Editing a minibinder against a YbaB/EbfC family protein

The target is a protein of the YbaB/EbfC DNA-binding family from Amycolatopsis, and the sequence used here may be one domain of it. Its site is mostly helical, a stretch of aromatic and aliphatic side chains bordered by arginines and other polar residues.

Target sequence: MDGQIQYREFASALRGFRKTLTGIEATADSPGGLVRATTDAHGRLLELELDRRIYRATDSRALAATIAMTVHAAAEAARAEIERIAGELFSR

The starting binder, a three-helix design of 70 residues: SAIERMERRFERIIRGNPASPRLERDFERMIAALRAYVASGSAEDLERVEYEVDLVIDELDRILREQRRQ

Folding the sequences together gives this model.
């Protein structure tokens, strides 16, 4: 196969991967739906949505733990999506 | 894994087309950064991946431009 074509296709796949790294955002929901978090690939919290039912909670430590877990889950989902997309880009 | 696919594809390319030593070094650094990121999940390691990917892309572009002129 022509080496110039192979280099061009590899560069194209890498550009797609690079876009994924900067553009991926992922959202996770806690069990019960009280917490929804959205992060980027760096794990930066972009959005945190709390259901009105949180105001009925009497255990702030448990709520904080749920929020932290949900944010971590969103970051892990973003990383998993990056790995999935990279696999597709380099499958050929 | 995605990393293994990247490596296999790169190896196929350089087997048929002698790569520059710079491209090979840049690719190796990129792979190392990716492995570190997969292990850590850290923002710092991802920033390193972004940097190293950009270097490989830049070197590929340079090679492709030179090939067009020859």
């Amino acid at each position: 196969m022509d080496g110039q074509i192979q280099y061009r296709e590899f560069a194209s796949a890498l550009r797609g991967f690079r876009k994924t790294l900067t553009g991926i955002e992922a959202t996770a929901d806690s069990p019960g739906g009280l917490v929804r978090a959205t992060t980027d690939a760096h794990g930066r919290l972009l959005e945190l949505e709390l259901d009105r039912r949180i105001y009925r909670a009497t255990d702030s430590r448990a709520l904080a733990a749920t929020i932290a877990m949900t944010v971590h889950a969103a970051a892990e989902a973003a990383r998993a999506e990056i790995e999935r997309i990279a696999g597709e880009l380099f499958s050929r | 894994s995605a990393i293994e696919r990247m490596e296999r594809r790169f190896e196929r390319i350089i087997r048929g087309n002698p790569a520059s030593p710079r491209l090979e070094r840049d690719f190796e650094r990129m792979i190392a950064a990716l492995r570190a990121y997969v292990a850590s999940g850290s923002a710092e390691d991802l920033e390193r991946v972004e940097y190293e990917v950009d270097l490989v892309i830049d070197e590929l572009d340079r090679i492709l431009r030179e090939q067009r002129r020859q």

On the target, Y7, F10, L14, F17 and L21 form a hydrophobic stripe flanked by R8, R15 and R18. Binder helix 3 runs along this stripe and reaches the target loop that carries H42. Binder helices 1 and 2 share the stripe and also meet the target segment from R79 to R92.

All the structures and binding effects described here come from computation, and none has been measured. Each round applies its edits to the working design, the best one so far, and is judged against it. Edits always name binder residues.

Round 1 makes E50Q and L64I in the starting design. Binder E50 lies against target R18 and L21, with a salt bridge to R18 and a hydrogen bond to H42, while binder L64 touches target Q4, Y7 and R8. The pair is predicted to be neutral and is not kept. The glutamine loses both polar links but still rests on target R18 and L21, and the isoleucine keeps the leucine's neighbours. This suggests that fit may matter more than charge at binder position 50.

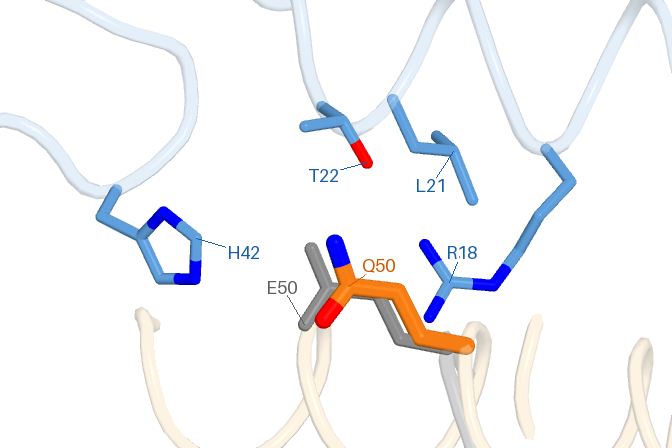
E50Q beside target R18, L21, T22 and H42, with the old side chain in gray, the new one in orange and target residues in blue. Only one of the repeated predictions is pictured each time, with dashes for its possible hydrogen bonds; a bond that most other predictions lack is treated as absent in the text.

Round 2 tries V53T and L60T on helix 3. Binder V53 sits against target F17 and R18, and binder L60 against target Y7, F10 and A11. The modelled interaction gets stronger, and both edits enter the working design. Binder T53 keeps the valine's partners, whereas T60 retains only target A11. Elsewhere, binder V49 now meets target F17 and L21, and binder V38 meets target E83. A smaller residue at position 60 may let the helices settle differently, though neither edit can be credited alone.

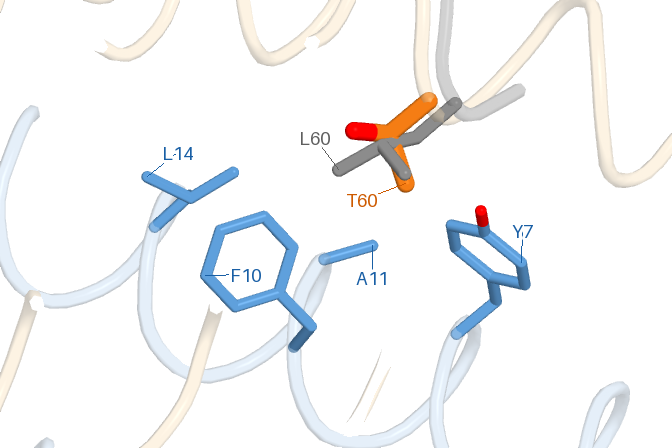
L60T with target Y7, F10, A11 and L14.

Round 3 combines Y37Q and E50W. Binder Y37 leans on target R79, and binder E50 contacts target R18, L21 and H42. These edits are predicted to impair binding severely and are dropped. The glutamine shifts to target I82, and the tryptophan touches target R18, T22 and H42 but leaves L21. Binder helix 1 also loses contacts with target F17, L89 and F90, so the bulky ring, the loss of the tyrosine or both may disturb the wider fit.

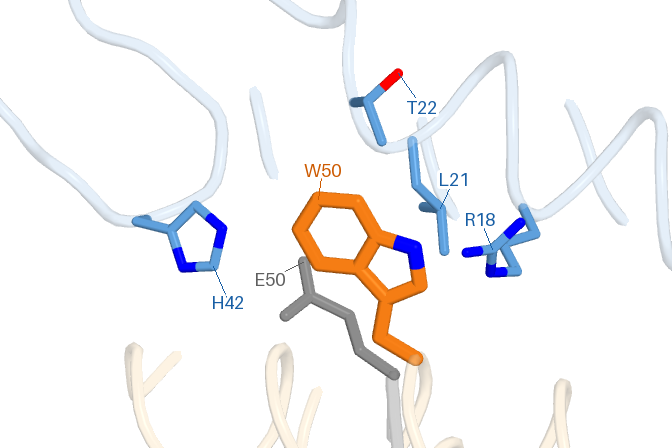
E50W among target R18, L21, T22 and H42.

In round 4 the edits are R12W and A39W. Binder R12 only grazes target Q6 and R92, and binder A39 is just within reach of target R79. Predicted binding is essentially unchanged, so the working design stands. Binder W12 rests against target Q6, while binder W39 finds no lasting partner. Extra bulk at these margins seems to offer little.

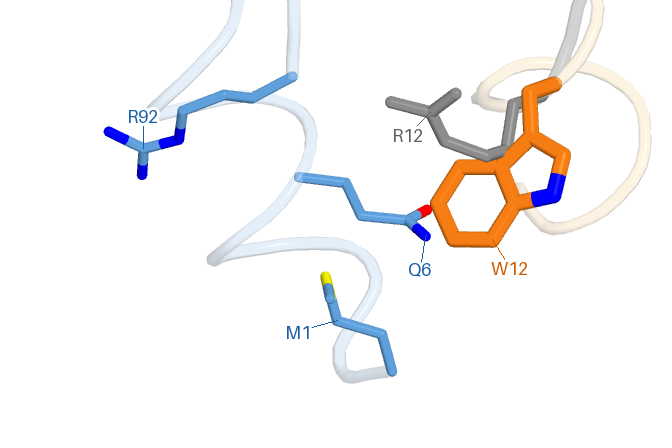
R12W near target M1, Q6 and R92.

Round 5 introduces N17Q and Y37W. Binder N17, in the loop after helix 1, hydrogen-bonds to target Q6 and touches Y7, and binder Y37 lies against target R79. The result is predicted to be neutral, and neither edit is retained. The glutamine keeps target Y7 but loses the bond to Q6. The tryptophan spreads across target L21, R79 and I82, while binder V38 and V49 lose target E83 and L21, respectively. The gains and losses may cancel.

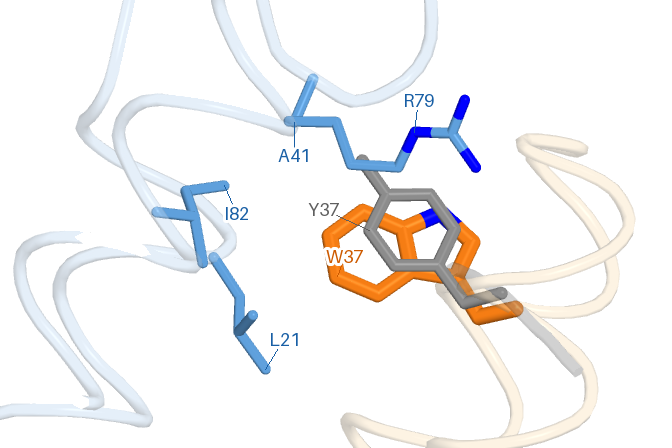
Y37W with target L21, A41, R79 and I82.

Round 6 pairs N17T with V38Q. Binder N17 contacts target Q6 and Y7, while binder V38 touches target E83 and has a backbone hydrogen bond to R79. The modelled interaction holds level, and the edits are set aside. The threonine merely brushes target Y7, and the glutamine hydrogen-bonds to target E83. Hydrogen bonds at an interface edge compete with water, which may be why exchanging one for another matters little.

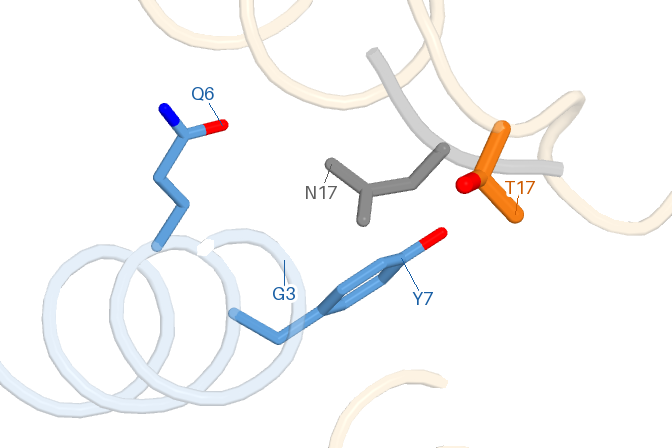
N17T near target G3, Q6 and Y7.

Round 7 swaps the lengths of two acidic side chains with E50D and D54E. Binder E50 reaches target R18, L21 and H42, and binder D54 lies against target R18 in a salt bridge. The swap is predicted to be deleterious and is discarded. Binder D50 takes over the salt bridge but loses target L21 and H42, while binder E54 touches target R18 without the ion pair. Binder V49 and T53 also lose contacts with the stripe. Since net charge is unchanged, side-chain reach is the likely issue.

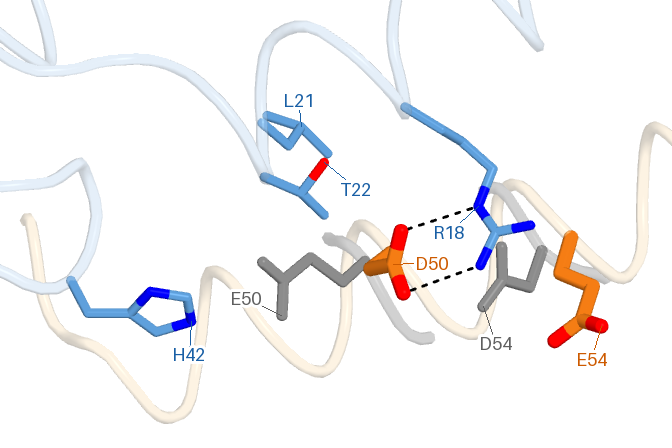
E50D and D54E beside target R18, L21, T22 and H42.

Round 8 brings I13A and Q67M. Binder I13 nestles among target Q6, Y7 and F10, and binder Q67 touches target Q4. Together they are predicted to be neutral, leaving the working design as it is. The alanine keeps only target F10, while the methionine reaches target Y7 as well as Q4. Cover lost from that tyrosine on helix 1 may be replaced from helix 3.

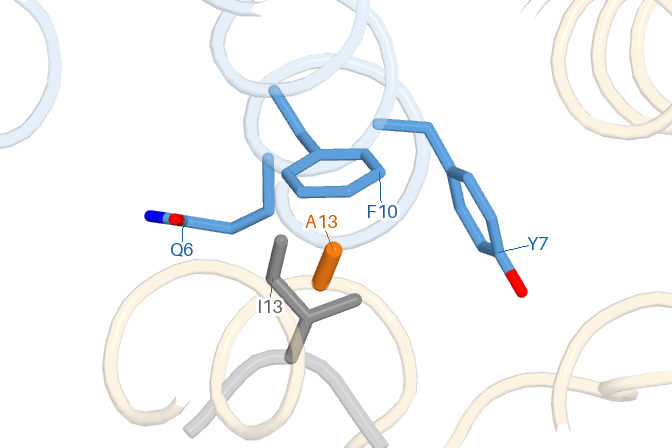
I13A with target Q6, Y7 and F10.

Round 9 tests M6I and E50R. Binder M6 touches target F17 and F90, and binder E50 rests on target R18 and L21 while bonding to H42. The modelled interaction gets much weaker, and the pair is dropped. The isoleucine keeps only target F90, the arginine hardly reaches target L21, and binder T53 loses target F17 and R18. Repulsion between the new arginine and target R18 is a plausible cause, although this round does not separate the edits.

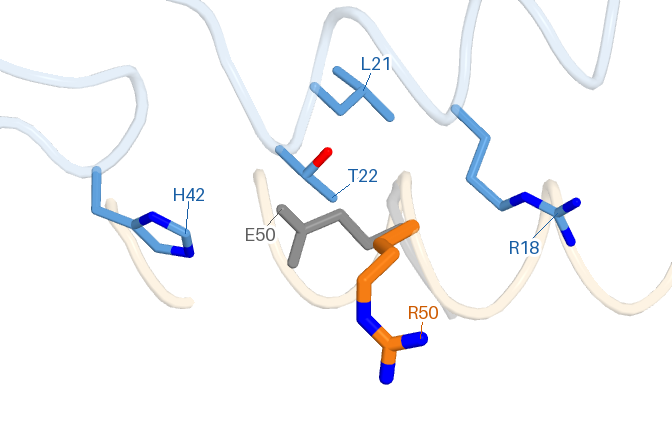
E50R among target R18, L21, T22 and H42.

Round 10 makes M6W and A43T. Binder M6 contacts target F17 and F90, and binder A43 sits against target H42. The combination is predicted to be strongly deleterious and is not kept. The tryptophan touches target L14, F17, A86 and F90, and the threonine hydrogen-bonds to the backbone of target H42. However, binder R5 and R9 lose their bonds to the target backbone at G87 and L89. The large ring may wedge helix 1 out of place, so a residue can gain neighbours while the design as a whole suffers.

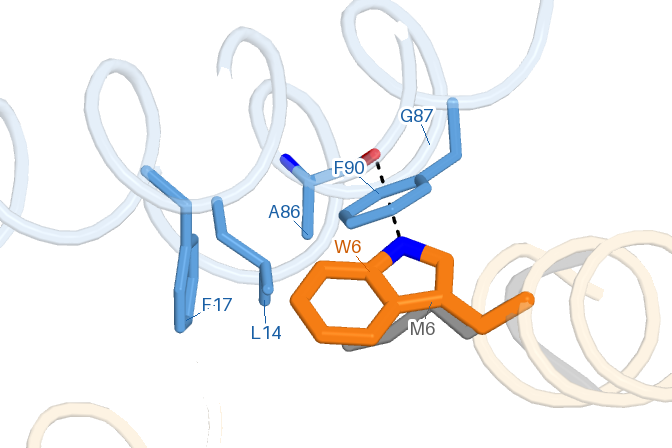
M6W with target L14, F17, A86, G87 and F90.

Round 11 applies Y37F and A43D, where the tyrosine meets target R79 and the alanine meets target H42. The edits are predicted to impair binding and are left behind. The phenylalanine stays on target R79 and the aspartate hydrogen-bonds to target H42, but binder L46 loses target L21. The cost could lie in that lost packing, the missing hydroxyl or a charge partly shielded from water.

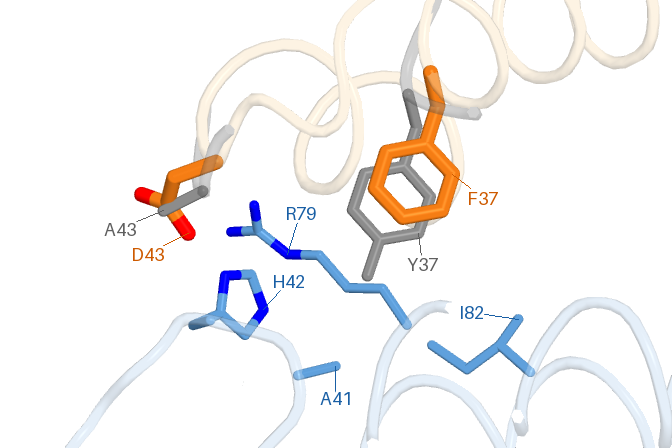
Y37F and A43D near target A41, H42, R79 and I82.

Round 12 places F27W and S40W on helix 2. Binder F27 lies against target F10, and binder S40 skims target R79. Little changes in the modelled interaction, and the working design stays. Binder W27 still meets target F10, and binder W40 has no stable contact. Binder Y37 gains target A41 and I82 while binder M30 loses target L14, among other shifts that appear to balance.

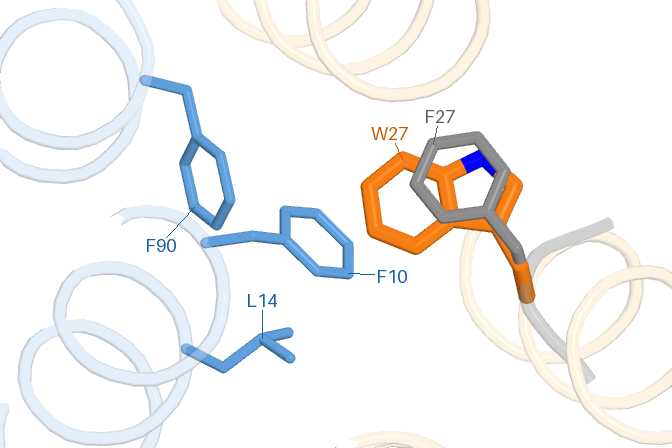
F27W beside target F10, L14 and F90.

Round 13 combines A43S and Q67L at opposite ends of helix 3. Binder A43 touches target H42, and binder Q67 touches target Q4. The pair is predicted to improve binding, and both edits are carried forward. The serine stays against target H42 and adds a hydrogen bond, the leucine covers target Q4 and Y7, and binder L64 regains target Q4. This may secure both ends of the helix. Yet threonine and aspartate at 43 also bond to target H42, and methionine at 67 also reaches target Y7, in pairs with no predicted gain, so these contacts alone do not explain the result.

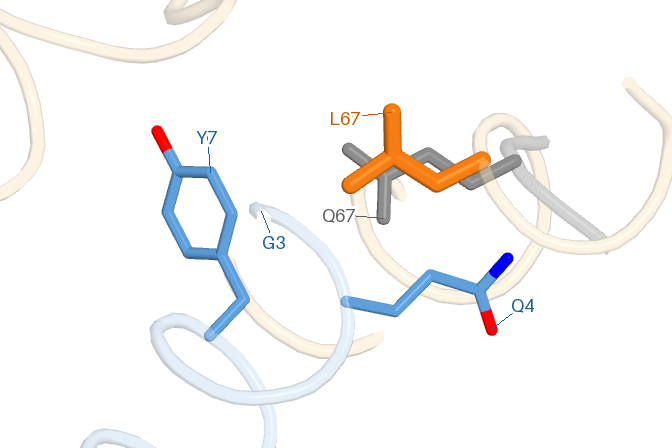
Q67L with target G3, Q4 and Y7.

Round 14 tries M6I with R68M. Binder M6 contacts target F17 and F90, and binder R68 sits near the similarly charged target R8. The outcome is predicted to be neutral, and neither edit is adopted. The isoleucine again loses target F17, while the methionine removes the close pairing of positive charges and only brushes target Q4. Unless these effects offset each other, M6I is tolerated, which points to E50R as the main liability in round 9.

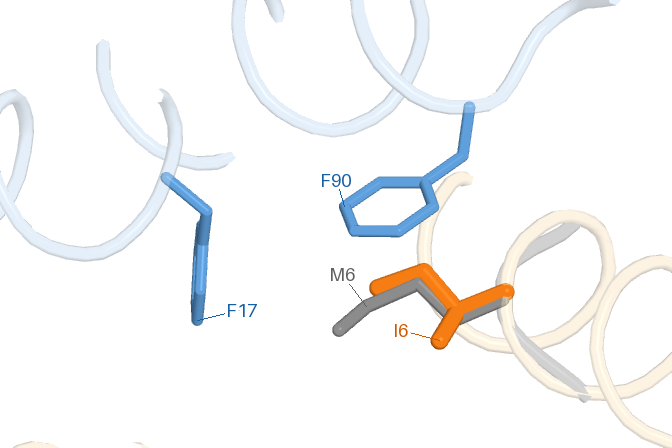
M6I beside target F17 and F90.

Round 15 introduces E47T and D61E. Binder E47 has only glancing contact with target H42, and binder D61 forms a salt bridge with target R15. Predicted binding stays about the same, as does the choice of working design. The threonine remains peripheral and the glutamate preserves the bridge, probably because the flexible arginine can accommodate either length.

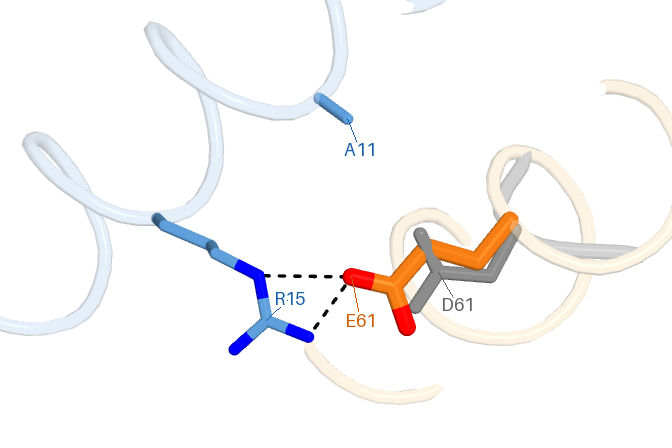
D61E near target A11 and R15.

Round 16 makes I13L and I14L. Binder I13 rests on target Y7 and F10, while binder I14 scarcely reaches target Y7. The edits are predicted to be neutral and are not taken up. Binder L13 adds target Q6, binder L14 makes no persistent contact, and binder L64 loses target Y7. The change in branching seems to redistribute packing without improving it.

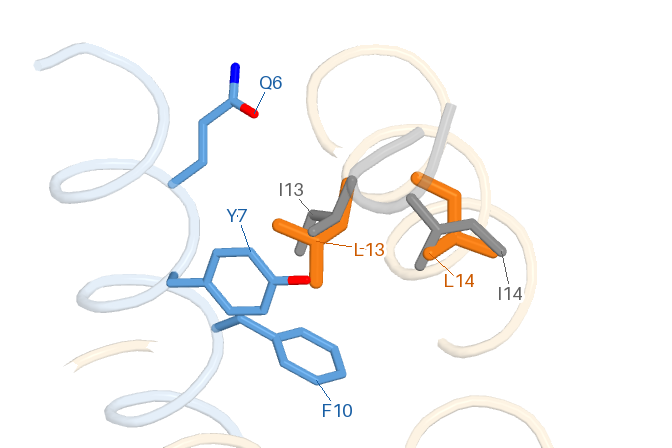
I13L and I14L with target Q6, Y7 and F10.

The best design overall carries V53T and L60T from round 2 and A43S and Q67L from round 13. Its modelled interaction is much stronger than that of the starting design, and its interface is predicted with confidence.

Final sequence: SAIERMERRFERIIRGNPASPRLERDFERMIAALRAYVASGSSEDLERVEYETDLVIDETDRILRELRRQ

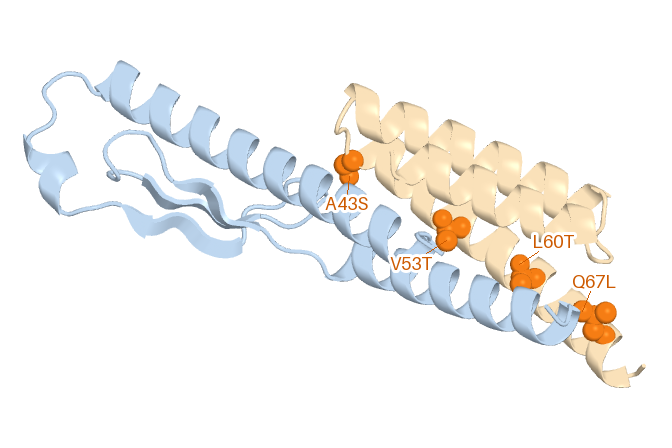
The whole final complex, with the target in pale blue, the binder in pale orange and the side chains that differ from the start as orange spheres.

The predictions favor a binder that covers the target's hydrophobic stripe with closely fitting, mostly nonpolar side chains. Binder F10, I13 and F27 surround target F10, binder M30, V56 and I57 meet target L14, and binder L34, L46 and V49 cover the patch formed by target F17 and L21. Binder L23, I63, L64 and L67 gather around target Y7. Many of these positions are never varied, so their roles rest on the modelled structure. The favored changes come as pairs: threonines at binder positions 53 and 60, and a small hydrogen-bonding serine at 43 with a leucine at 67.

Along the polar border, the predictions favor glutamate at binder position 50, with glutamine tolerated in the starting design, apparently because both span target R18 and L21. They also support keeping aspartate at 54 for target R18, either acid at 61 for target R15, tyrosine or tryptophan at 37 for target R79, and a medium-sized hydrophobic residue at 6 for target F90. The edits to avoid, each seen only within a pair, are E50R, E50W with Y37Q, and M6W with A43T, followed by E50D with D54E and Y37F with A43D. Tryptophans at the margins of the interface bring no predicted benefit.